The target was a DUF4279 domain-containing protein from Dactylosporangium.

Target sequence: MAPLTDDDDEPLPLCVQGGHLRLEPAVDGDQDFDPAEVTRLIGLEPTWTRHRLDDGVPPYTASGWWIDLPRRAEFNTEVLVREILDIIEPHASGLAQARRRFGLSAGIYICVEVYQMLGSPRLQLPATTLRRLAALDVWLDCEQDLFY

Starting minibinder: MSFAEELAELLDEFDDAVADVMTSTDTSEQEESLRRAIRAFRKIKRLIRKEQSLVPRGSKLDDQLKALSKRVDPFAFPAIREAEERIRQ

Here is the predicted structure of the unmutated complex.
């Protein structure tokens, strides 16, 4: 399914979801890590990265490494969680290496846009999905917000 | 363009679109302007969420951006509802 746009010529779905896999310094990790080295260790191209030492980057910015999922009409949040897990699981060894090398925290962030004030989806993850998250030591953060 | 500048532009777009609903006498123009206002509101919410993704999770700035996102709702929702009522007469 193609990513949704905010275009007037299509009816809005009841719910749009998107998300990303994010690596960032853990609390005691190296705040100045090189995202290009994370790419090399994981063996997977990110959607985008940021290095806090790059020119023009605000000083409050954390270095980071992201794989974005395009926004889509979706009512089942687990679909997005599973898509991200499918992408990163084959690279679990490299992920673990990158995390050890730089002291990184890794997690999945999902954003849910709820339109027309019509109830939000429930977050229901089967035990098998919870075990996959735990095995990779990946946090899950799901934010639901009203978009009128 | 900076976050603050982008936010200010989107807030201006929102305000202008609402004002256009309130001053227009053509229902078709009012409905188009209402869609513009809602679109600007959604862009504001996405802009704030994008900025949140760039700061460390759990930081003071992260908390401030979450609070900012929640404060947009009580300003935008009443304005949009008033504009909807204006269209209905």
């Amino acid at each position: 399914m193609a990513p949704l746009t905010d275009d007037d010529d299509e009816p809005l779905p009841l719910c749009v979801q998107g998300g990303h896999l994010r690596l960032e310094p853990a609390v005691d990790g190296d705040q100045d890590f090189d995202p290009a080295e994370v790419t090399r260790l994981i063996g997977l191209e990110p959607t985008w990265t940021r290095h806090r030492l790059d020119d023009g980057v605000p000083p409050y910015t954390a270095s980071g490494w992201w794989i974005d999922l395009p926004r889509r009409a979706e009512f089942n949040t687990e679909v997005l969680v599973r898509e991200i897990l499918d992408i990163i699981e084959p690279h679990a060894s490299g992920l673990a290496q990158a995390r050890r090398r730089f002291g990184l925290s890794a997690g999945i962030y999902i954003c849910v846009e709820v339109y027309q004030m019509l109830g939000s989806p429930r977050l229901q993850l089967p035990a098998t999905t919870l075990r996959r998250l735990a095995a990779l030591d990946v946090w899950l953060d799901c934010e639901q917000d009203l978009f009128y | 363009m900076s976050f603050a500048e982008e936010l200010a532009e989107l807030l201006d777009e929102f305000d202008d679109a609402v004002a256009d609903v309130m001053t227009s006498t053509d229902t078709s123009e009012q409905e188009e302007s209402l869609r513009r206002a809602i679109r600007a509101f959604r862009k504001i919410k996405r802009l704030i969420r994008k900025e949140q993704s760039l700061v460390p999770r759990g930081s003071k700035l992260d908390d401030q951006l979450k609070a900012l996102s929640k404060r947009v709702d009580p300003f935008a929702f009443p304005a949009i509802r008033e504009a909807e009522e204006r269209i209905r007469q």

All structures and binding effects here were computed, and none has been checked by experiment.

The first design put lysine in place of the binder's Arg35, which only grazed the target's Asp8. The substitution was computed to be neutral, so the starting sequence remained the baseline. Lysine kept both the positive charge and the faint contact.

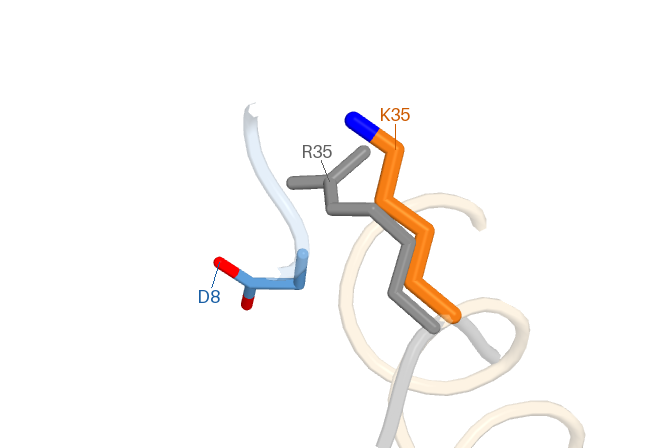
Lysine in place of Arg35 beside the target's Asp8, with the old side chain gray, the new one orange and the target blue. Dashes in these pictures mark polar contacts in a single prediction; a bond that most other predictions lack is treated as absent in the text.

Next came aspartate in place of Glu32, which lay near the target's like-charged Asp8, and tyrosine in place of Phe41, which rested on the target's Phe147 and Tyr148. Predicted binding was about the same, and neither was kept. Asp32 made no consistent contact, while Tyr41 preserved the aromatic packing.

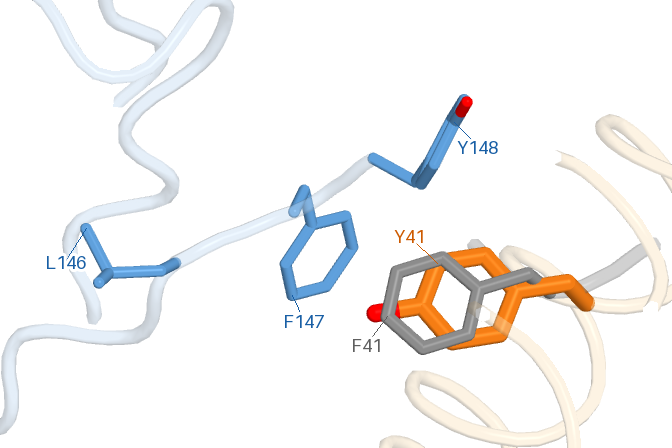
Tyrosine in place of Phe41, with the target's Leu146, Phe147 and Tyr148.

Tryptophan was tried in place of Asp73, a third-helix residue close to the target's Asp145. By the model, this design was far less likely to bind, and it had no reliable placement on the target. Any relief from charge repulsion may have been outweighed by the ring's bulk.

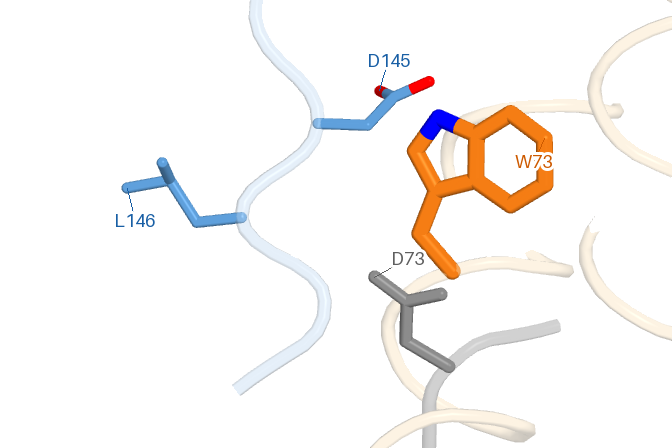
Tryptophan in place of Asp73, with the target's Asp145 and Leu146.

Another design combined glutamine in place of Arg49 with histidine in place of Leu54. The arginine had formed a salt bridge with the target's Asp145 and touched Tyr109, Cys111 and Phe147, while the leucine lay against the target's Trp48 and Arg50. The pair was computed to be strongly unfavorable, leaving the binding mode uncertain. Losing the charge or altering the hydrophobic contact could each have been responsible.

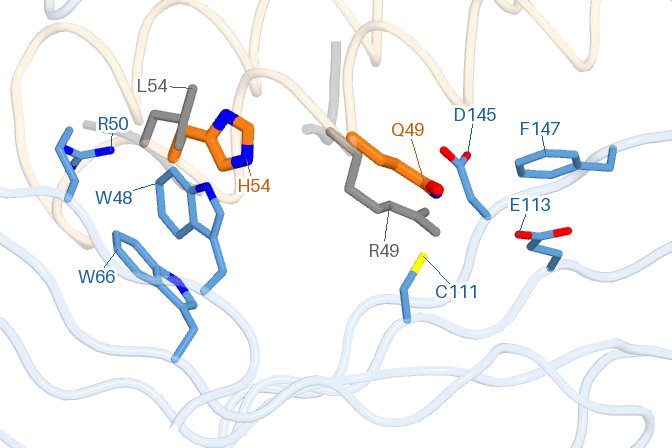
Histidine in place of Leu54 and glutamine in place of Arg49, with target residues including Trp48, Arg50, Asp145 and Phe147.

Aspartate in place of Ser69 changed a residue that just brushed the target's Asp145. The model made this design less likely to bind, and it was dropped. The new carboxylate sat near the target's Glu143 and Asp145, where repulsion probably outweighed a salt bridge gained between the binder's Arg49 and Glu143.

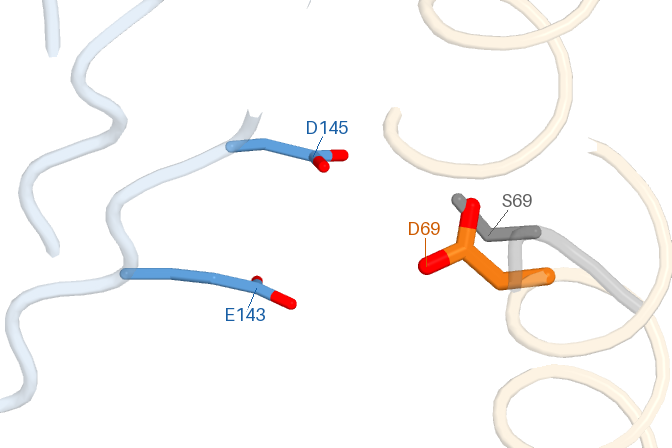
Aspartate in place of Ser69, with the target's Glu143 and Asp145.

Isoleucine went in place of Glu51, which hydrogen-bonded to the target's Tyr60. This was computed to be highly unfavorable, and no dependable complex emerged. Isoleucine's side chain cannot make that bond, and its branching also suits a helix less well.

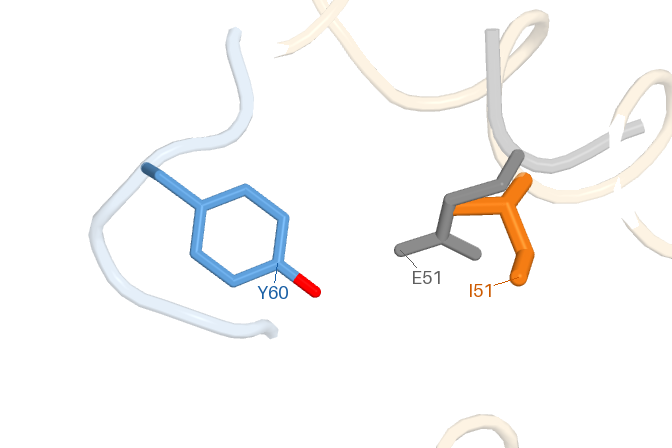
Isoleucine in place of Glu51, with the target's Tyr60.

Alanine in place of Lys45 was paired with tryptophan in place of Leu54. The lysine had bridged to the target's Asp145 and leaned on Phe147, and the leucine had touched the target's Trp48 and Arg50. Binding became much less likely by the model, with no settled orientation. Removing the salt bridge was a plausible cause, but tryptophan's share could not be separated.

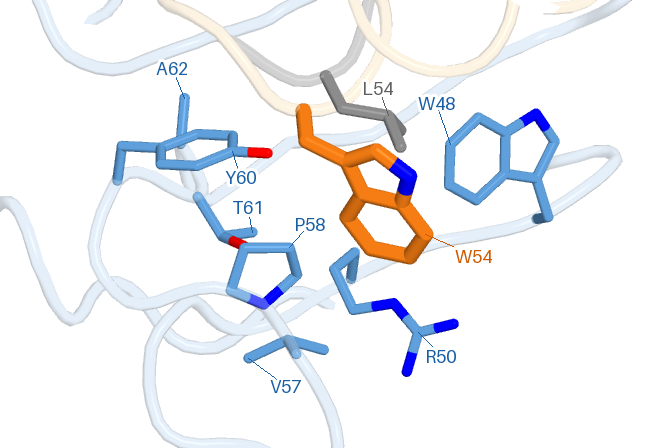
Tryptophan in place of Leu54, with target residues including Trp48, Arg50, Pro58 and Tyr60.

The next design had phenylalanine in place of Ile38, which touched the target's Tyr148, and lysine in place of Arg46. That arginine made salt bridges to the target's Asp6 and Glu113, hydrogen-bonded to Tyr115 and lay against Phe147. The combination was computed to be very unfavorable and could not be placed with confidence. Lysine may have been unable to serve so many partners, or the phenylalanine may have crowded Tyr148.

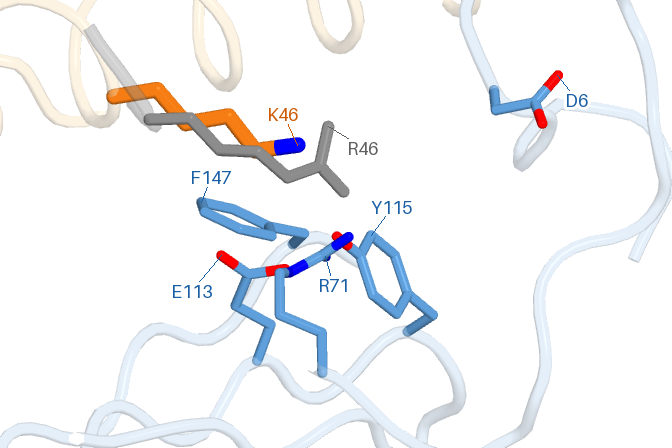
Lysine in place of Arg46, with the target's Asp6, Arg71, Glu113, Tyr115 and Phe147.

Lysine in place of Phe41 came with serine in place of Pro56. The ring had sat on the target's Phe147 and Tyr148, while the loop proline skimmed Arg22, Glu24, Tyr60 and Ala62. The modeled effect was roughly neutral, and the baseline stood. The binder shifted, and Lys41 kept touching Phe147 while hydrogen-bonding to the target's Leu146 backbone. New contacts may have offset the lost salt bridges to the target's Asp6 and Asp8.

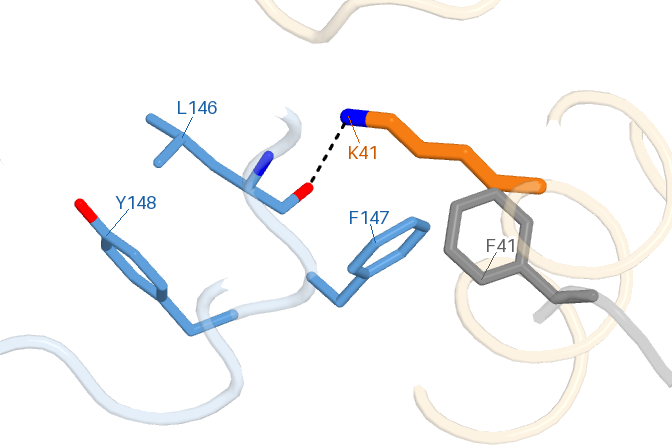
Lysine in place of Phe41, with the target's Leu146, Phe147 and Tyr148.

Glutamine in place of Lys70, which had no regular partner, was combined with tryptophan in place of Ile80, which packed against the target's Tyr148. This design was less likely to bind, by the model. Neither new residue held a contact, and the binder's Phe77 lost its hold on Leu146 and Tyr148. Tryptophan may have disturbed that patch, though it was not tested alone.

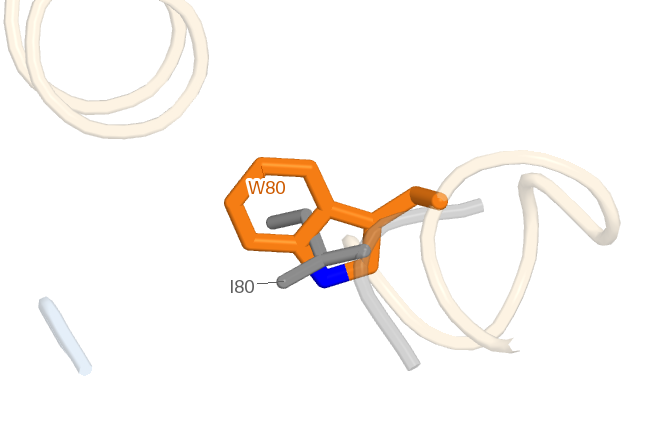
Tryptophan in place of Ile80, with the old binder overlaid on the new pose and no target residue near enough to draw.

Tyrosine in place of Ile80 then changed the same Tyr148 contact by itself. It was computed to be strongly unfavorable, with no credible binding position. An aromatic ring probably fitted poorly in the space isoleucine had filled.

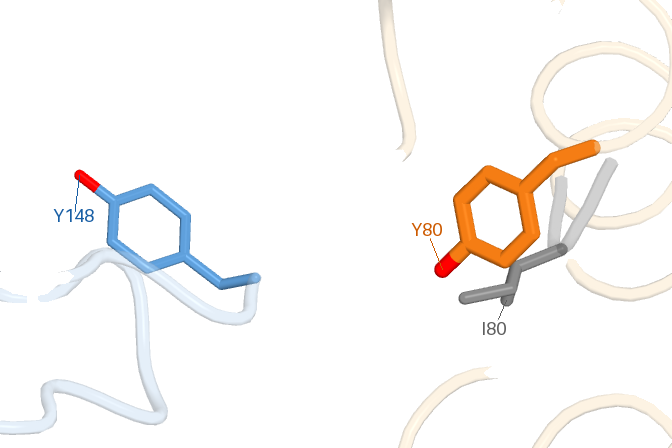
Tyrosine in place of Ile80, with the target's Tyr148.

Tyrosine was also tried in place of Leu54, at the end of the second helix against the target's Trp48 and Arg50. The substitution was computed to be favorable, and this design became the baseline. Tyr54 kept the Arg50 contact, reached the target's Val57, Pro58 and Thr61, and made a main-chain hydrogen bond with Ala62. Its broad ring likely covered this loop better than leucine had.

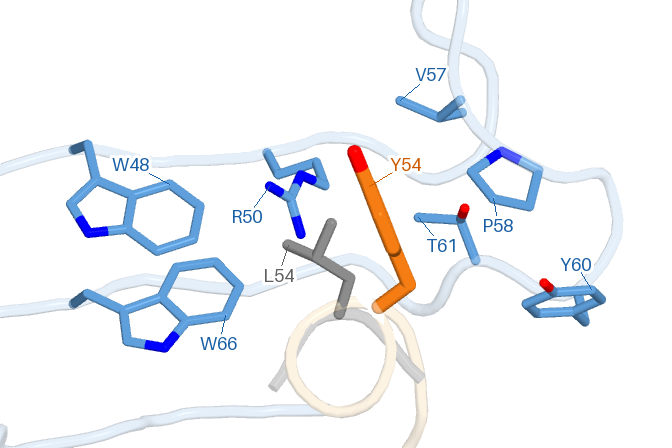
Tyrosine in place of Leu54, with target residues including Arg50, Val57, Pro58 and Thr61.

On that background came arginine in place of Gln52 and proline in place of Val55. The glutamine had hardly reached the target's Arg22 and Glu143, while the valine touched Tyr60 and bonded to Arg22 through its backbone. By the model, the design was more likely to bind, so both substitutions entered the baseline. Arg52 formed a salt bridge with Glu143, the binder's Lys66 switched to that partner from Asp141, and Tyr54 gained contact with Tyr60. Pro55 kept valine's contacts and may have stiffened the loop, but the credit could not be divided.

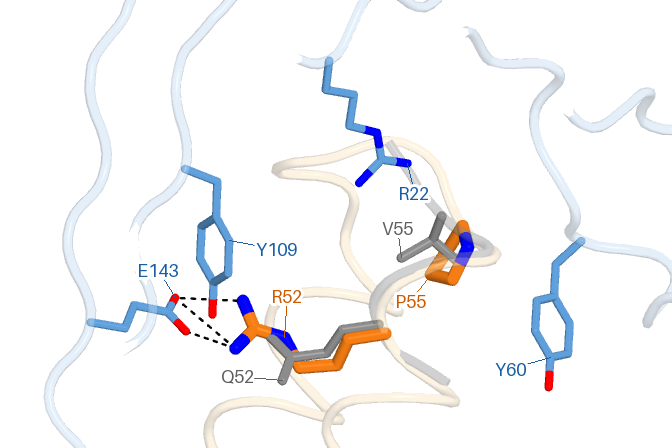
Proline in place of Val55 and arginine in place of Gln52, with the target's Arg22, Tyr60, Tyr109 and Glu143.

Lysine in place of Arg35 was revisited, with the arginine now resting against the target's Asp8. Computed binding hardly moved, and arginine stayed. Lysine made the same contact, suggesting that either long, basic side chain would serve.

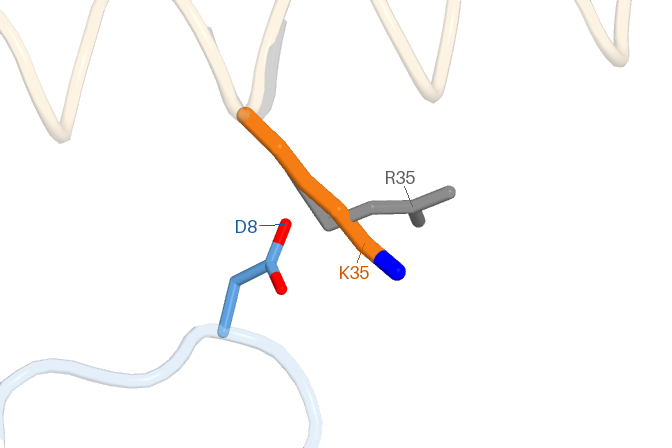
Lysine in place of Arg35, with the target's Asp8.

Valine in place of Leu61 shortened a third-helix residue touching the target's Tyr60. The design was about as likely to bind, by the model, and was not adopted. Valine still reached the ring, so the extra carbon seemed dispensable.

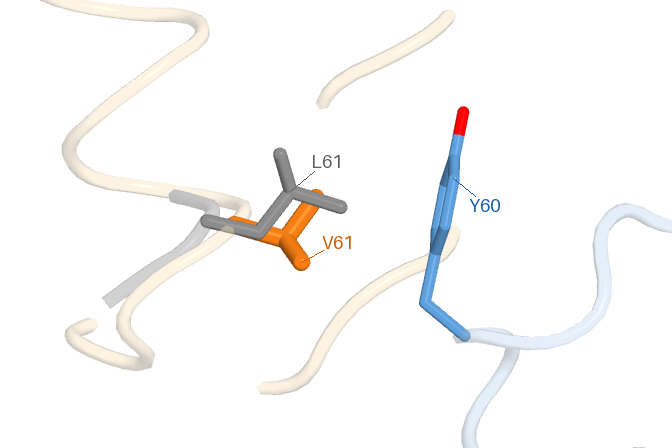
Valine in place of Leu61, with the target's Tyr60.

Leucine was put back in place of Tyr54, which spanned the target's Arg50, Val57, Pro58, Tyr60 and Thr61. The reversal was computed to be strongly unfavorable. Leucine kept the main-chain bond to Ala62 but missed Val57 and Thr61, and the binder's Ile38 and Phe41 lost contact with the distant Tyr148. Tyrosine's advantage therefore seemed to come from its wider packing.

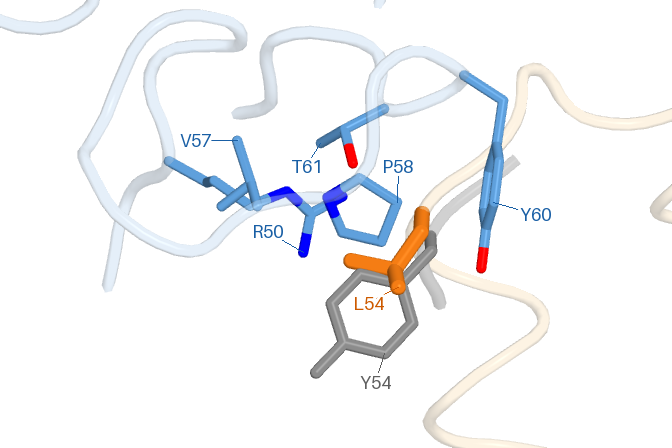
Leucine in place of Tyr54, with the target's Arg50, Val57, Pro58, Tyr60 and Thr61.

Valine in place of Ile80 trimmed the side chain lying against the target's Tyr148. The model rated binding far less likely and found no trustworthy arrangement. With larger residues also faring poorly, this position appeared to need a close match to isoleucine's size and shape.

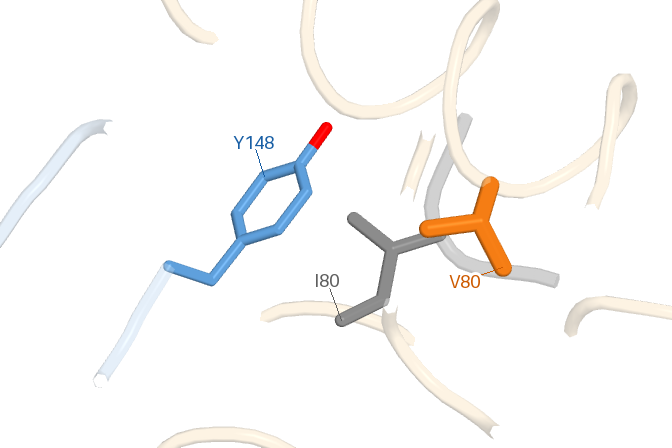
Valine in place of Ile80, with the target's Tyr148.

Tryptophan in place of Glu32, by now without a stable contact, accompanied glutamine in place of Arg57. That loop arginine bridged to the target's Asp141 and Glu143 and lay against Tyr109 and Trp139. Together they were computed to be highly unfavorable, and the complex was poorly defined. Losing arginine's charge and reach was the likelier cause, although tryptophan could not be cleared.

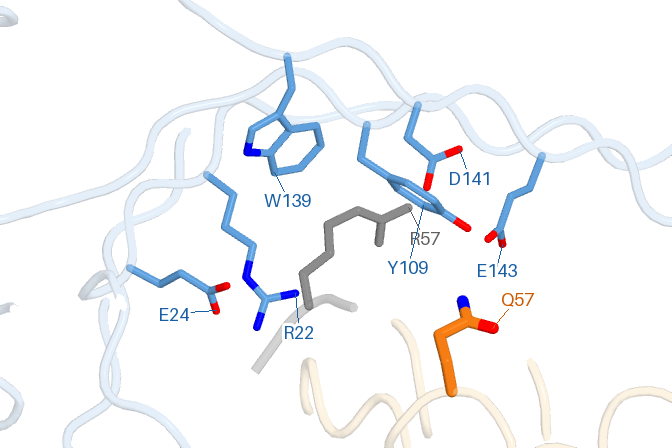
Glutamine in place of Arg57, with target residues including Tyr109, Trp139, Asp141 and Glu143.

Aspartate in place of Lys45 reversed the charge of a residue that paired with the target's Asp145 and touched Phe147. This design was much less likely to bind, by the model, and lacked a convincing pose. The substitution probably turned an attraction into a repulsion.

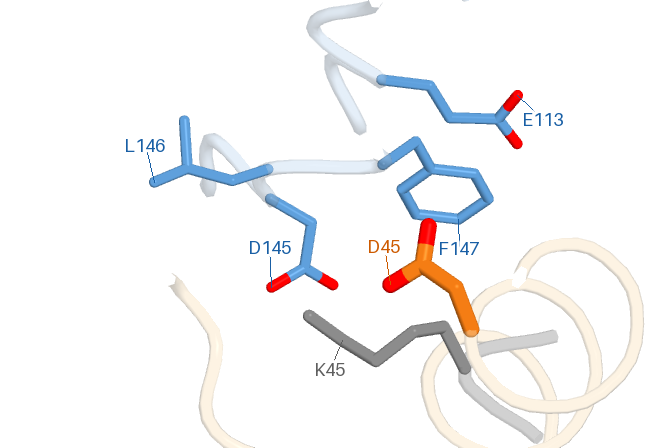
Aspartate in place of Lys45, with the target's Glu113, Asp145, Leu146 and Phe147.

The best design overall carried Arg52, Tyr54 and Pro55. It was predicted to be far more likely to bind than the starting sequence, with a confidently modeled interface.

Final sequence: MSFAEELAELLDEFDDAVADVMTSTDTSEQEESLRRAIRAFRKIKRLIRKERSYPPRGSKLDDQLKALSKRVDPFAFPAIREAEERIRQ

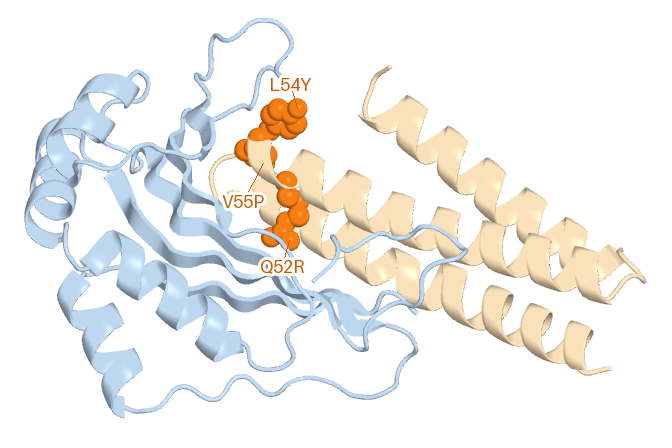
The final complex, with the target pale blue, the binder pale orange and the side chains that differ from the start as orange spheres.

For this target, the predictions favored long, positive side chains facing its acidic surface. The binder's Lys45 paired with Asp145, Arg46 and Arg49 with Glu113, Arg52 and Lys66 with Glu143, and Arg57 with Asp141 and Glu143. Of these, only Lys45 was changed alone. The models also favored tyrosine at binder position 54 across the target's Val57 to Thr61 loop, and glutamate at 51 to bond with Tyr60. Around the target's Phe147 and Tyr148, the binder's Ile38, Phe41, Phe77 and Ile80 supplied hydrophobic packing, with isoleucine preferred at 80.

Binder positions 35, 41 and 61 tolerated the substitutions tried. The predictions argued against acidic residues at 45 or 69, tryptophan at 73, isoleucine at 51, and either shrinking or enlarging Ile80.